# Fitting an antibody to a helix and its neighbouring strands

How does one protein surface satisfy hydrocarbon, acidic side chains and exposed backbone at once? Hydrocarbon gains from burial, whereas polar groups need new partners when they lose water. Our site, on a putative pterin-4-alpha-carbinolamine dehydratase from an Actinomycetota bacterium, presents all three to an antibody Fv.

Target: MNRISDAAFLTWVANHPDWVREDETIFKTRRGDTFAAAMGFVTGIGVLADTADHHPDIDIRYRDVTVALTTHSEHALTTKDLELAAAIDALP

Starting Fv: VH: EVQLVESGGGLIQPGGSLRLSCAASGLTLINARISWVRQAPGKGLEWVSVIRFKDKTSYADSVKGRFTISRDNSKNTLYLQMNSLRAEDTAVYYCARLQVAFFSWGQGTLVTVSS VL: DIQMTQSPSSLSASVGDRVTITCQASQDIDSKLNWYQQKPGKAPKLLIYDASHLFTGVPSRFSGSGSGTDFTFTISSLQPEDIATYYCQQSKKYPFTFGQGTRLEIK

Structure prediction before any mutation:
């Protein structure tokens, strides 16, 4: 698990354009077609997070799901955050 | 690929109002960090405004109280509402995506404020 | 607000020359300094971010250095396609501010 430089992030985000960085946290918001679809997305994230042993903060506002990733133990963005973000992008 | 396309520029009299649009493709604008940056003819670049996570906004002092940045997530479009326009607001207005730096720019739309 | 002062305002150089542009911040901005190239009628393009890192696809003849308040942008061997105006910009805090620009011309 390595801390992410600004250079590495800019290269990564070019291929993952819906993620945005604020300080040492990255965020993505996805709106489901229905509330049930939004909850399905959240469930998929939960499975991925447990598999990775790395868990995002998740905010649910009706059909809008916001996912926040940072590595609290490092007080930084790390490769774990980017790997999980990429896996989340692959969810249906 | 990310594309940003500005529109809504034109000629307006001082004191008038105008709304600029920035249509995004290849990028979902919800919670994205997007700025308006302007350039007066023959002059340098001036940051105008940013909208970021949870629609938090910031403005340059020269436009604060007169300009409002916003976005419509259903249309994936960023707006700049410009009120009480002055001659010094004459510029090409760019929307630009911000992460560490402004690395994606639109081509700009010209706003001319004159009698 | 953080003021950014570029030097020189304009510059003429020959193809192959080493070109240096400086940028001074009115207060410490760590390494949060970016450099942009703008050709007439075009939007700016990012060249260098965080003082010294080349953006993807930028030729290696471009480089940047500095921290704190004093920053330098260098073109190691000027090419004809490098004719443009160059801007520094601080991203330490809002309002983000740009230098006034340096117009680069070929002799």
């Amino acid at each position: 698990m390595n801390r992410i430089s600004d250079a590495a992030f800019l290269t990564w985000v070019a291929n993952h354009p819906d993620w945005v960085r604020e300080d040492e946290t990255i965020f993505k918001t996805r709106r489901g077609d229905t509330f049930a679809a939004a909850m399905g997305f959240v469930t998929g994230i939960g499975v991925l997070a447990d598999t990775a042993d790395h868990h995002p903060d998740i905010d649910i506002r009706y059909r809008d799901v916001t996912v926040a990733l940072t590595t609290h133990s490092e007080h930084a963005l790390t490769t774990k955050d980017l790997e999980l973000a990429a896996a989340i992008d692959a969810l249906p | 690929e990310v594309q940003l396309v500005e529109s809504g520029g034109g000629l307006i009299q001082p004191g008038g109002s105008l709304r600029l649009s920035c249509a995004a493709s290849g990028l979902t604008l919800i919670n994205a960090r997007i700025s308006w940056v302007r350039q007066a003819p023959g002059k340098g670049l001036e940051w105008v405004s940013v909208i970021r996570f949870k629609d938090k906004t910031s403005y340059a002092d020269s436009v604060k109280g007169r300009f409002t940045i916003s976005r419509d997530n259903s249309k994936n479009t960023l707006y700049l509402q410009m009120n009480s326009l002055r001659a010094e607001d004459t510029a090409v207005y760019y929307c630009a995506r911000l992460q560490v730096a402004f690395f994606s720019w639109g081509q700009g739309t010209l706003v001319t404020v004159s009698s | 607000d953080i003021q950014m002062t570029q030097s020189p305002s304009s510059l003429s150089a020959s193809v192959g020359d080493r070109v240096t542009i400086t940028c001074q911040a009115s207060q410490d901005i760590d390494s949060k300094l970016n450099w942009y190239q703008q050709k007439p009628g075009k939007a700016p393009k990012l060249l260098i971010y965080d003082a010294s890192h080349l953006f993807t696809g930028v030729p290696s003849r471009f480089s940047g250095s500095g921290s704190g308040t004093d920053f330098t942008f260098t073109i190691s061997s000027l090419q004809p396609e490098d004719i443009a105006t160059y801007y520094c910009q601080q991203s330490k805090k809002y309002p983000f501010t740009f230098g006034q620009g340096t117009r680069l011309e070929i002799k």

All structures and binding effects here are computed rather than measured. Numbering runs sequentially along each chain, following no antibody scheme. Each mutant is built from and compared with the incumbent, the best design so far.

## 1. Heavy-chain N31→Q

Heavy-chain N31→Q, modelled against the target, shows a loss in affinity. The asparagine in CDR-H1 hydrogen-bonds to target T29; with glutamine, no reliable pose emerges. Both carry an amide, so the extra length is the likely problem. The starting design remains the incumbent.

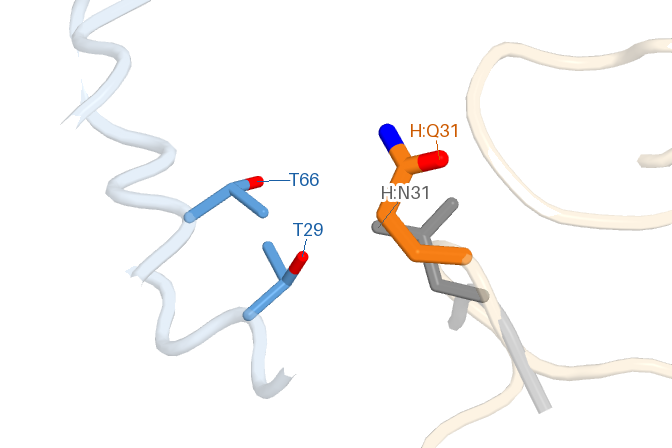
Heavy-chain N31→Q near target T29 and T66, with the old side chain gray, the new one orange and target residues blue. Only one of the repeated predictions is pictured each time, with dashes for its possible hydrogen bonds; the text follows the consensus of the predictions, so the two can differ.

## 2. Heavy-chain K54→L and A101→I

Applied together, heavy-chain K54→L and A101→I are predicted to benefit binding. In CDR-H3, isoleucine reaches target L10, where alanine has no lasting contact. Position 54 in CDR-H2 has no stable partner either way.

Covering the leucine plausibly outweighs the hydrogen bonds lost from heavy-chain T28 to target D18 and heavy-chain N31 to target T29, although neither replacement is tested alone. Both carry forward.

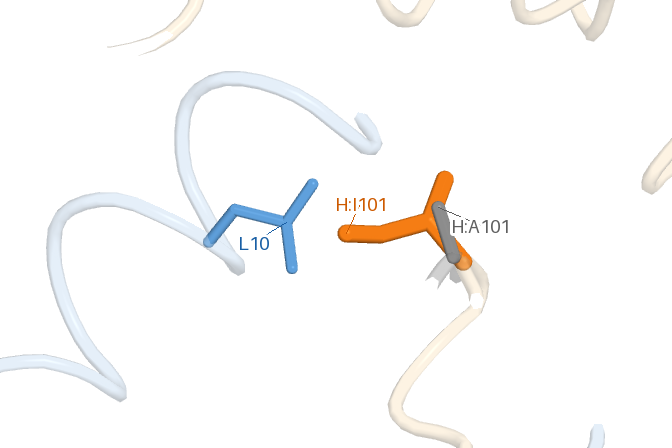
Heavy-chain A101→I with target L10.

## 3. Light-chain Y49→F

Grafting light-chain Y49→F onto the incumbent leaves its predicted grip about the same. At this framework position, either ring rests against target A7 and L10, suggesting that the hydroxyl adds little. Tyrosine stays.

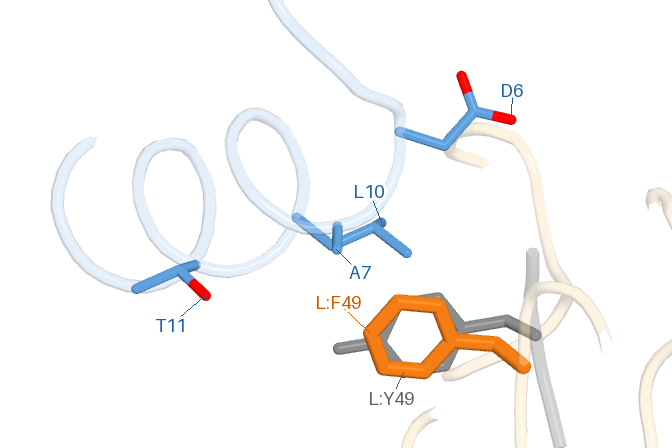
Light-chain Y49→F with target D6, A7, L10 and T11.

## 4. Heavy-chain V100→I and light-chain H53→S

Introduced together, heavy-chain V100→I and light-chain H53→S produce no clear change in computed binding. Isoleucine keeps valine's contacts with target D6 and F9 and adds R21, while serine in CDR-L2 gives up histidine's contact with target A7. Gain and loss may cancel. Neither replacement is kept.

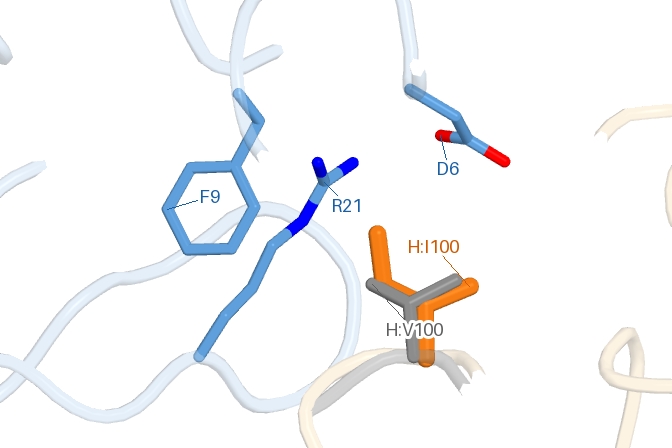
Heavy-chain V100→I with target D6, F9 and R21.

## 5. Heavy-chain R52→Y and I101→M

Following heavy-chain R52→Y and I101→M, predicted binding is essentially unaltered. Tyrosine in CDR-H2 still touches target E22 but cannot reproduce arginine's salt bridge. Methionine covers target L10 as isoleucine does. New packing elsewhere, including heavy-chain L54 against target D59 and T66, may compensate for the missing charge. The incumbent stands.

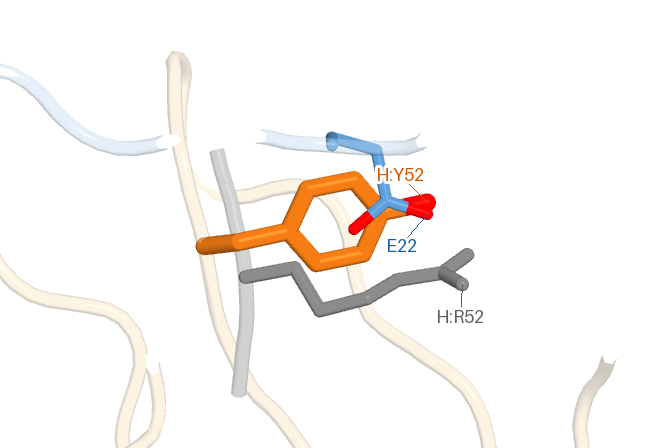
Heavy-chain R52→Y with target E22.

## 6. Light-chain D50→K

Light-chain D50→K, modelled against the target, shows a large loss in affinity. This CDR-L2 aspartate lies against target D6, so reversing its charge looks attractive on paper. Yet the mutant cannot be placed with confidence, and the contacts do not explain why. An apparent repulsion is an unreliable guide by itself. Aspartate stays.

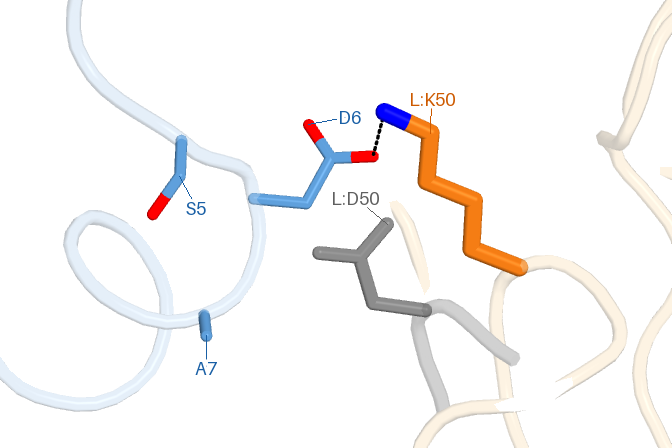
Light-chain D50→K with target S5, D6 and A7.

## 7. Heavy-chain N31→R

Heavy-chain N31→R is predicted to be strongly detrimental to binding. In the incumbent, asparagine fits against target D18 and K28 and hydrogen-bonds to the T29 backbone. The mutant has no dependable pose and is dropped. Arginine may be too long, and its charge may be unwelcome beside target K28.

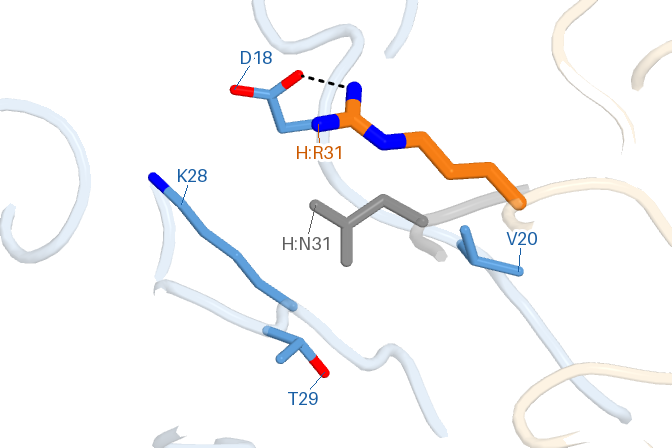
Heavy-chain N31→R with target D18, V20, K28 and T29.

## 8. Heavy-chain R97→F and Q99→I

Grafting heavy-chain R97→F and Q99→I onto the incumbent greatly loosens its predicted grip. Both original CDR-H3 residues hydrogen-bond to target backbone, arginine at P17 and glutamine at W19 and R21. Nonpolar side chains cannot supply such bonds, which may be why the pose becomes uncertain. The blame cannot be divided, and both are discarded.

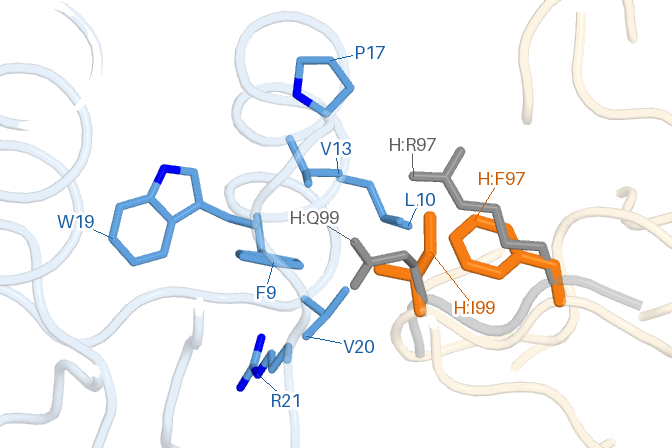
Heavy-chain R97→F and Q99→I with target F9, P17, W19, V20 and R21.

## 9. Heavy-chain R97→L and light-chain H53→R

Introduced together, heavy-chain R97→L and light-chain H53→R produce a loss in computed binding. Leucine forfeits the hydrogen bond to the target P17 backbone, and the new arginine loses histidine's packing against target A7. Neither finds another partner. Heavy-chain N31 also loses its bond to the target T29 backbone, so the cost may be spread across several loops. The incumbent stands.

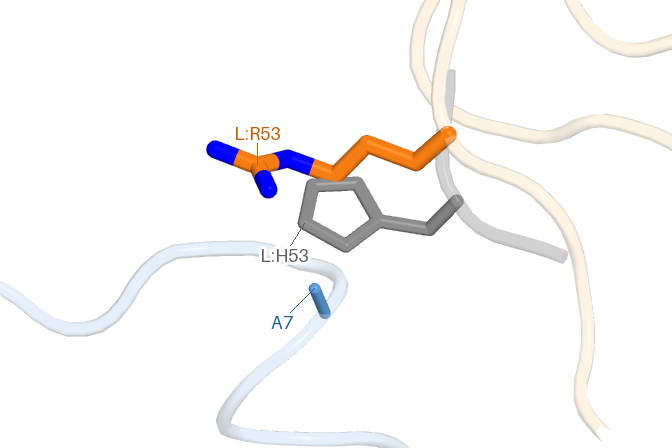
Light-chain H53→R with target A7.

## 10. Heavy-chain N31→K and F53→R

Following heavy-chain N31→K and F53→R, predicted binding is sharply reduced. Long cations replace both the asparagine bonded to the target T29 backbone and the CDR-H2 ring lying against target F27 and T66. No trustworthy pose results. This mutant alone cannot tell us which replacement is responsible, and neither is kept.

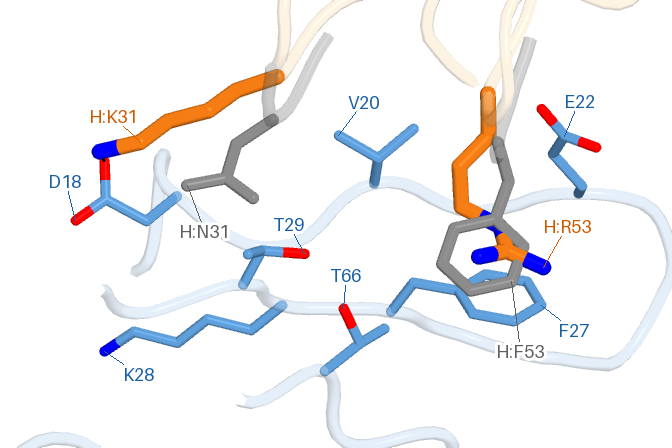
Heavy-chain N31→K and F53→R with target D18, F27, K28, T29 and T66.

## 11. Heavy-chain R33→E and R97→I

The mutant carrying heavy-chain R33→E and R97→I shows a large loss in modelled affinity. In CDR-H1, R33 hydrogen-bonds to the target R21 backbone and touches target E22. Glutamate would put acid beside acid, while isoleucine removes the arginine that bonds to target P17. Either could explain the lack of a credible pose. Both are dropped.

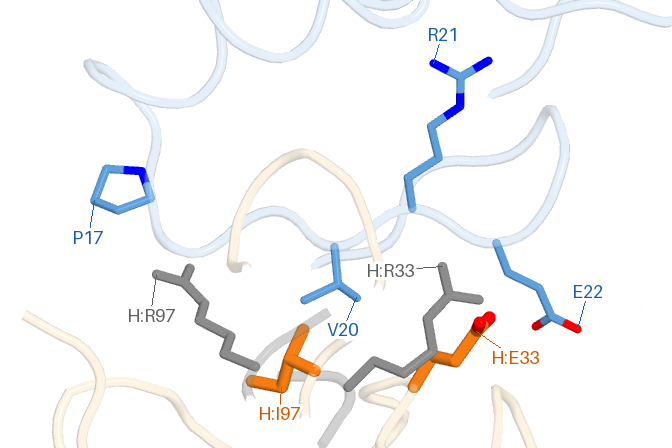
Heavy-chain R33→E and R97→I with target P17, V20, R21 and E22.

## 12. Heavy-chain F53→R

Applied alone, heavy-chain F53→R is predicted to be roughly neutral for binding. Arginine retains contact with target F27, leaves T66 and forms a salt bridge with E22. Heavy-chain R52 loses its own bridge to that glutamate, so the charge pair appears merely to change hands. The incumbent stands, and suspicion in mutant 10 now falls on N31→K, alone or in combination.

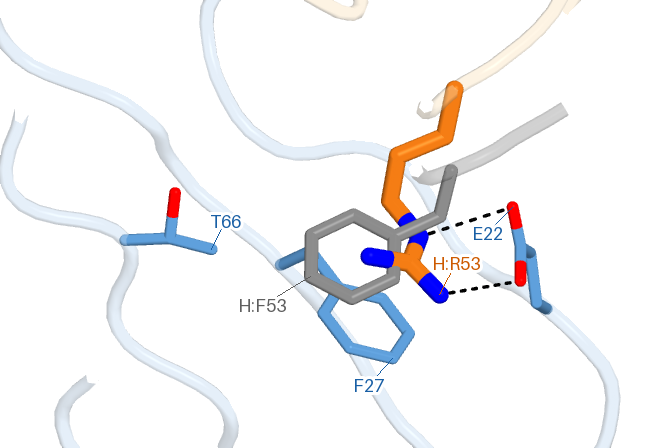
Heavy-chain F53→R with target E22, F27 and T66.

## 13. Heavy-chain N31→L

Grafting heavy-chain N31→L onto the incumbent severely loosens its predicted grip. Leucine is near asparagine in size, but its side chain cannot hydrogen-bond to the target T29 backbone, and no convincing pose is found. Polarity therefore seems to matter as well as length. Asparagine stays.

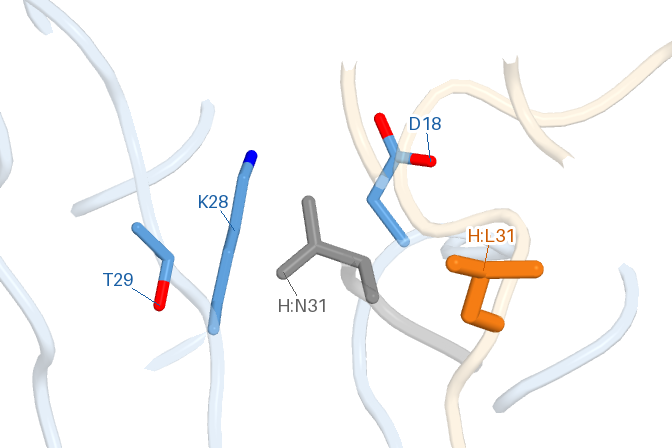
Heavy-chain N31→L, laid onto the earlier design's pose, with target D18, K28 and T29.

## 14. Heavy-chain R33→K and R97→K

Introduced together, heavy-chain R33→K and R97→K produce a gain in computed binding. Lysine at 33 preserves the bond to the target R21 backbone, lies against V20 and turns simple contact with E22 into a salt bridge. Light-chain Y94 also gains a hydrogen bond to target E22. Lysine at 97 lets go of target P17 and has no regular partner.

Better pairing around the glutamate is the likeliest explanation, though the replacements are not separated. Both enter the incumbent.

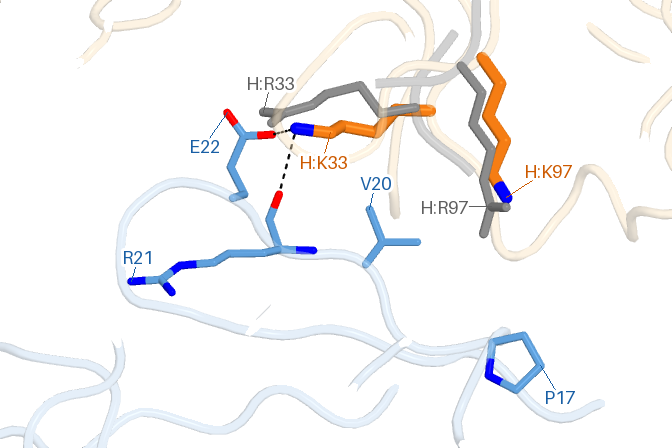
Heavy-chain R33→K and R97→K with target P17, V20, R21 and E22.

## 15. Heavy-chain F53→M

Following heavy-chain F53→M, predicted binding is enhanced. In the incumbent, phenylalanine touches only target F27, whereas methionine reaches V20, F27 and K28. A flexible nonpolar chain probably follows this surface better than a rigid ring. Here a single replacement earns the credit, and it carries forward.

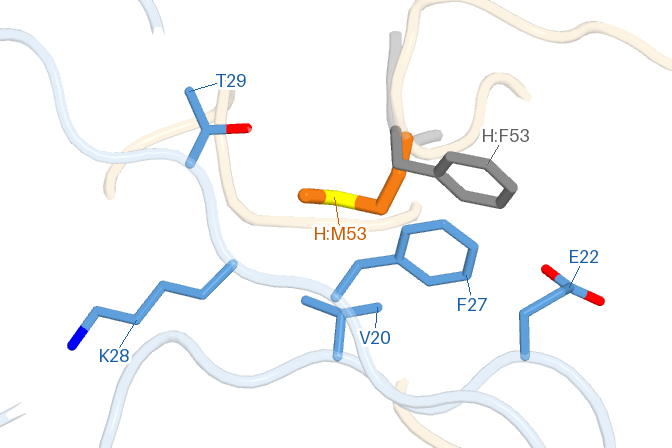
Heavy-chain F53→M with target V20, E22, F27, K28 and T29.

## 16. Heavy-chain Q99→D and light-chain K93→D

The mutant carrying heavy-chain Q99→D and light-chain K93→D shows no appreciable change in modelled affinity. Aspartate at 99 loses glutamine's contact with target F9 and its bonds to the W19 and R21 backbone. Position 93 in CDR-L3 has no persistent contact before or after.

Heavy-chain I101 gains packing against target V13 and A14, which may compensate. Glutamine's bonds thus appear dispensable here, and their loss alone may not explain mutant 8. Neither replacement is kept.

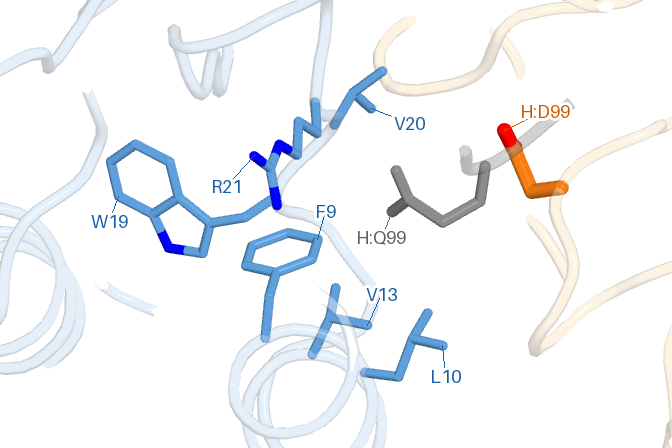
Heavy-chain Q99→D with target F9, W19, V20 and R21.

## 17. Heavy-chain N31→Q and light-chain D50→Q

Applied together, heavy-chain N31→Q and light-chain D50→Q are predicted to be detrimental to binding. Glutamine at 31 keeps the bond to the target T29 backbone but loses packing against D18 and K28. Glutamine at 50 removes the like-charge pairing and bonds to the backbone of target D6 and A7. Mutant 1 makes N31→Q the likelier cause, without clearing its partner. Both are dropped.

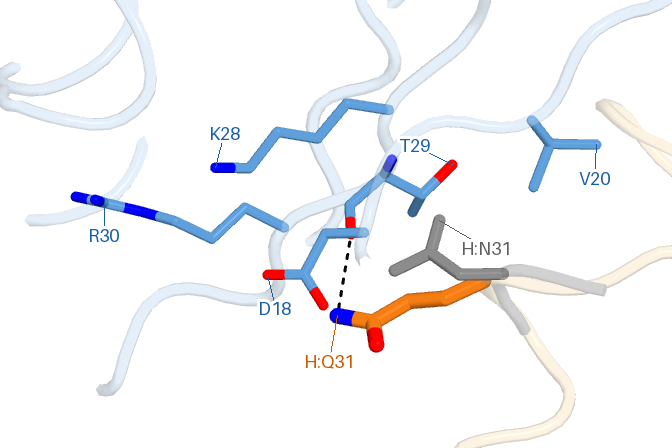
Heavy-chain N31→Q with target D18, V20, K28, T29 and R30.

## The resulting design

The best design is mutant 15, carrying heavy-chain R33→K, F53→M, K54→L, R97→K and A101→I. It is predicted to bind far better than the starting Fv, with a confidently modelled interface.

Final Fv: VH: EVQLVESGGGLIQPGGSLRLSCAASGLTLINAKISWVRQAPGKGLEWVSVIRMLDKTSYADSVKGRFTISRDNSKNTLYLQMNSLRAEDTAVYYCAKLQVIFFSWGQGTLVTVSS VL: DIQMTQSPSSLSASVGDRVTITCQASQDIDSKLNWYQQKPGKAPKLLIYDASHLFTGVPSRFSGSGSGTDFTFTISSLQPEDIATYYCQQSKKYPFTFGQGTRLEIK

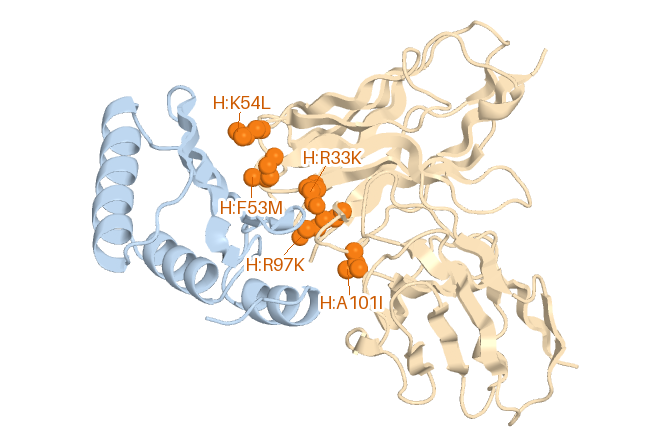
The whole final complex, with the target pale blue, the binder pale orange and side chains that differ from the start as orange spheres.

## What this target wants

Over the target helix, the predictions favor nonpolar cover. Heavy-chain V100, I101 and F103 and the light-chain Y49 ring gather around target L10, while light-chain K32 pairs with target D6.

Along the strands, they favor a short amide at heavy-chain 31 for the target T29 backbone, and flexible methionine at heavy-chain 53 over target V20 and F27. Target E22 takes positive charge from heavy-chain K33 and R52 and a hydrogen bond from light-chain Y94. Heavy-chain Q99 adds bonds to the target backbone but appears replaceable.

The predictions argue against longer or nonpolar side chains at heavy-chain 31 and lysine at light-chain 50. Acid at heavy-chain 33 and nonpolar residues at heavy-chain 97 or 99 also look unfavorable, though that evidence comes only from paired replacements.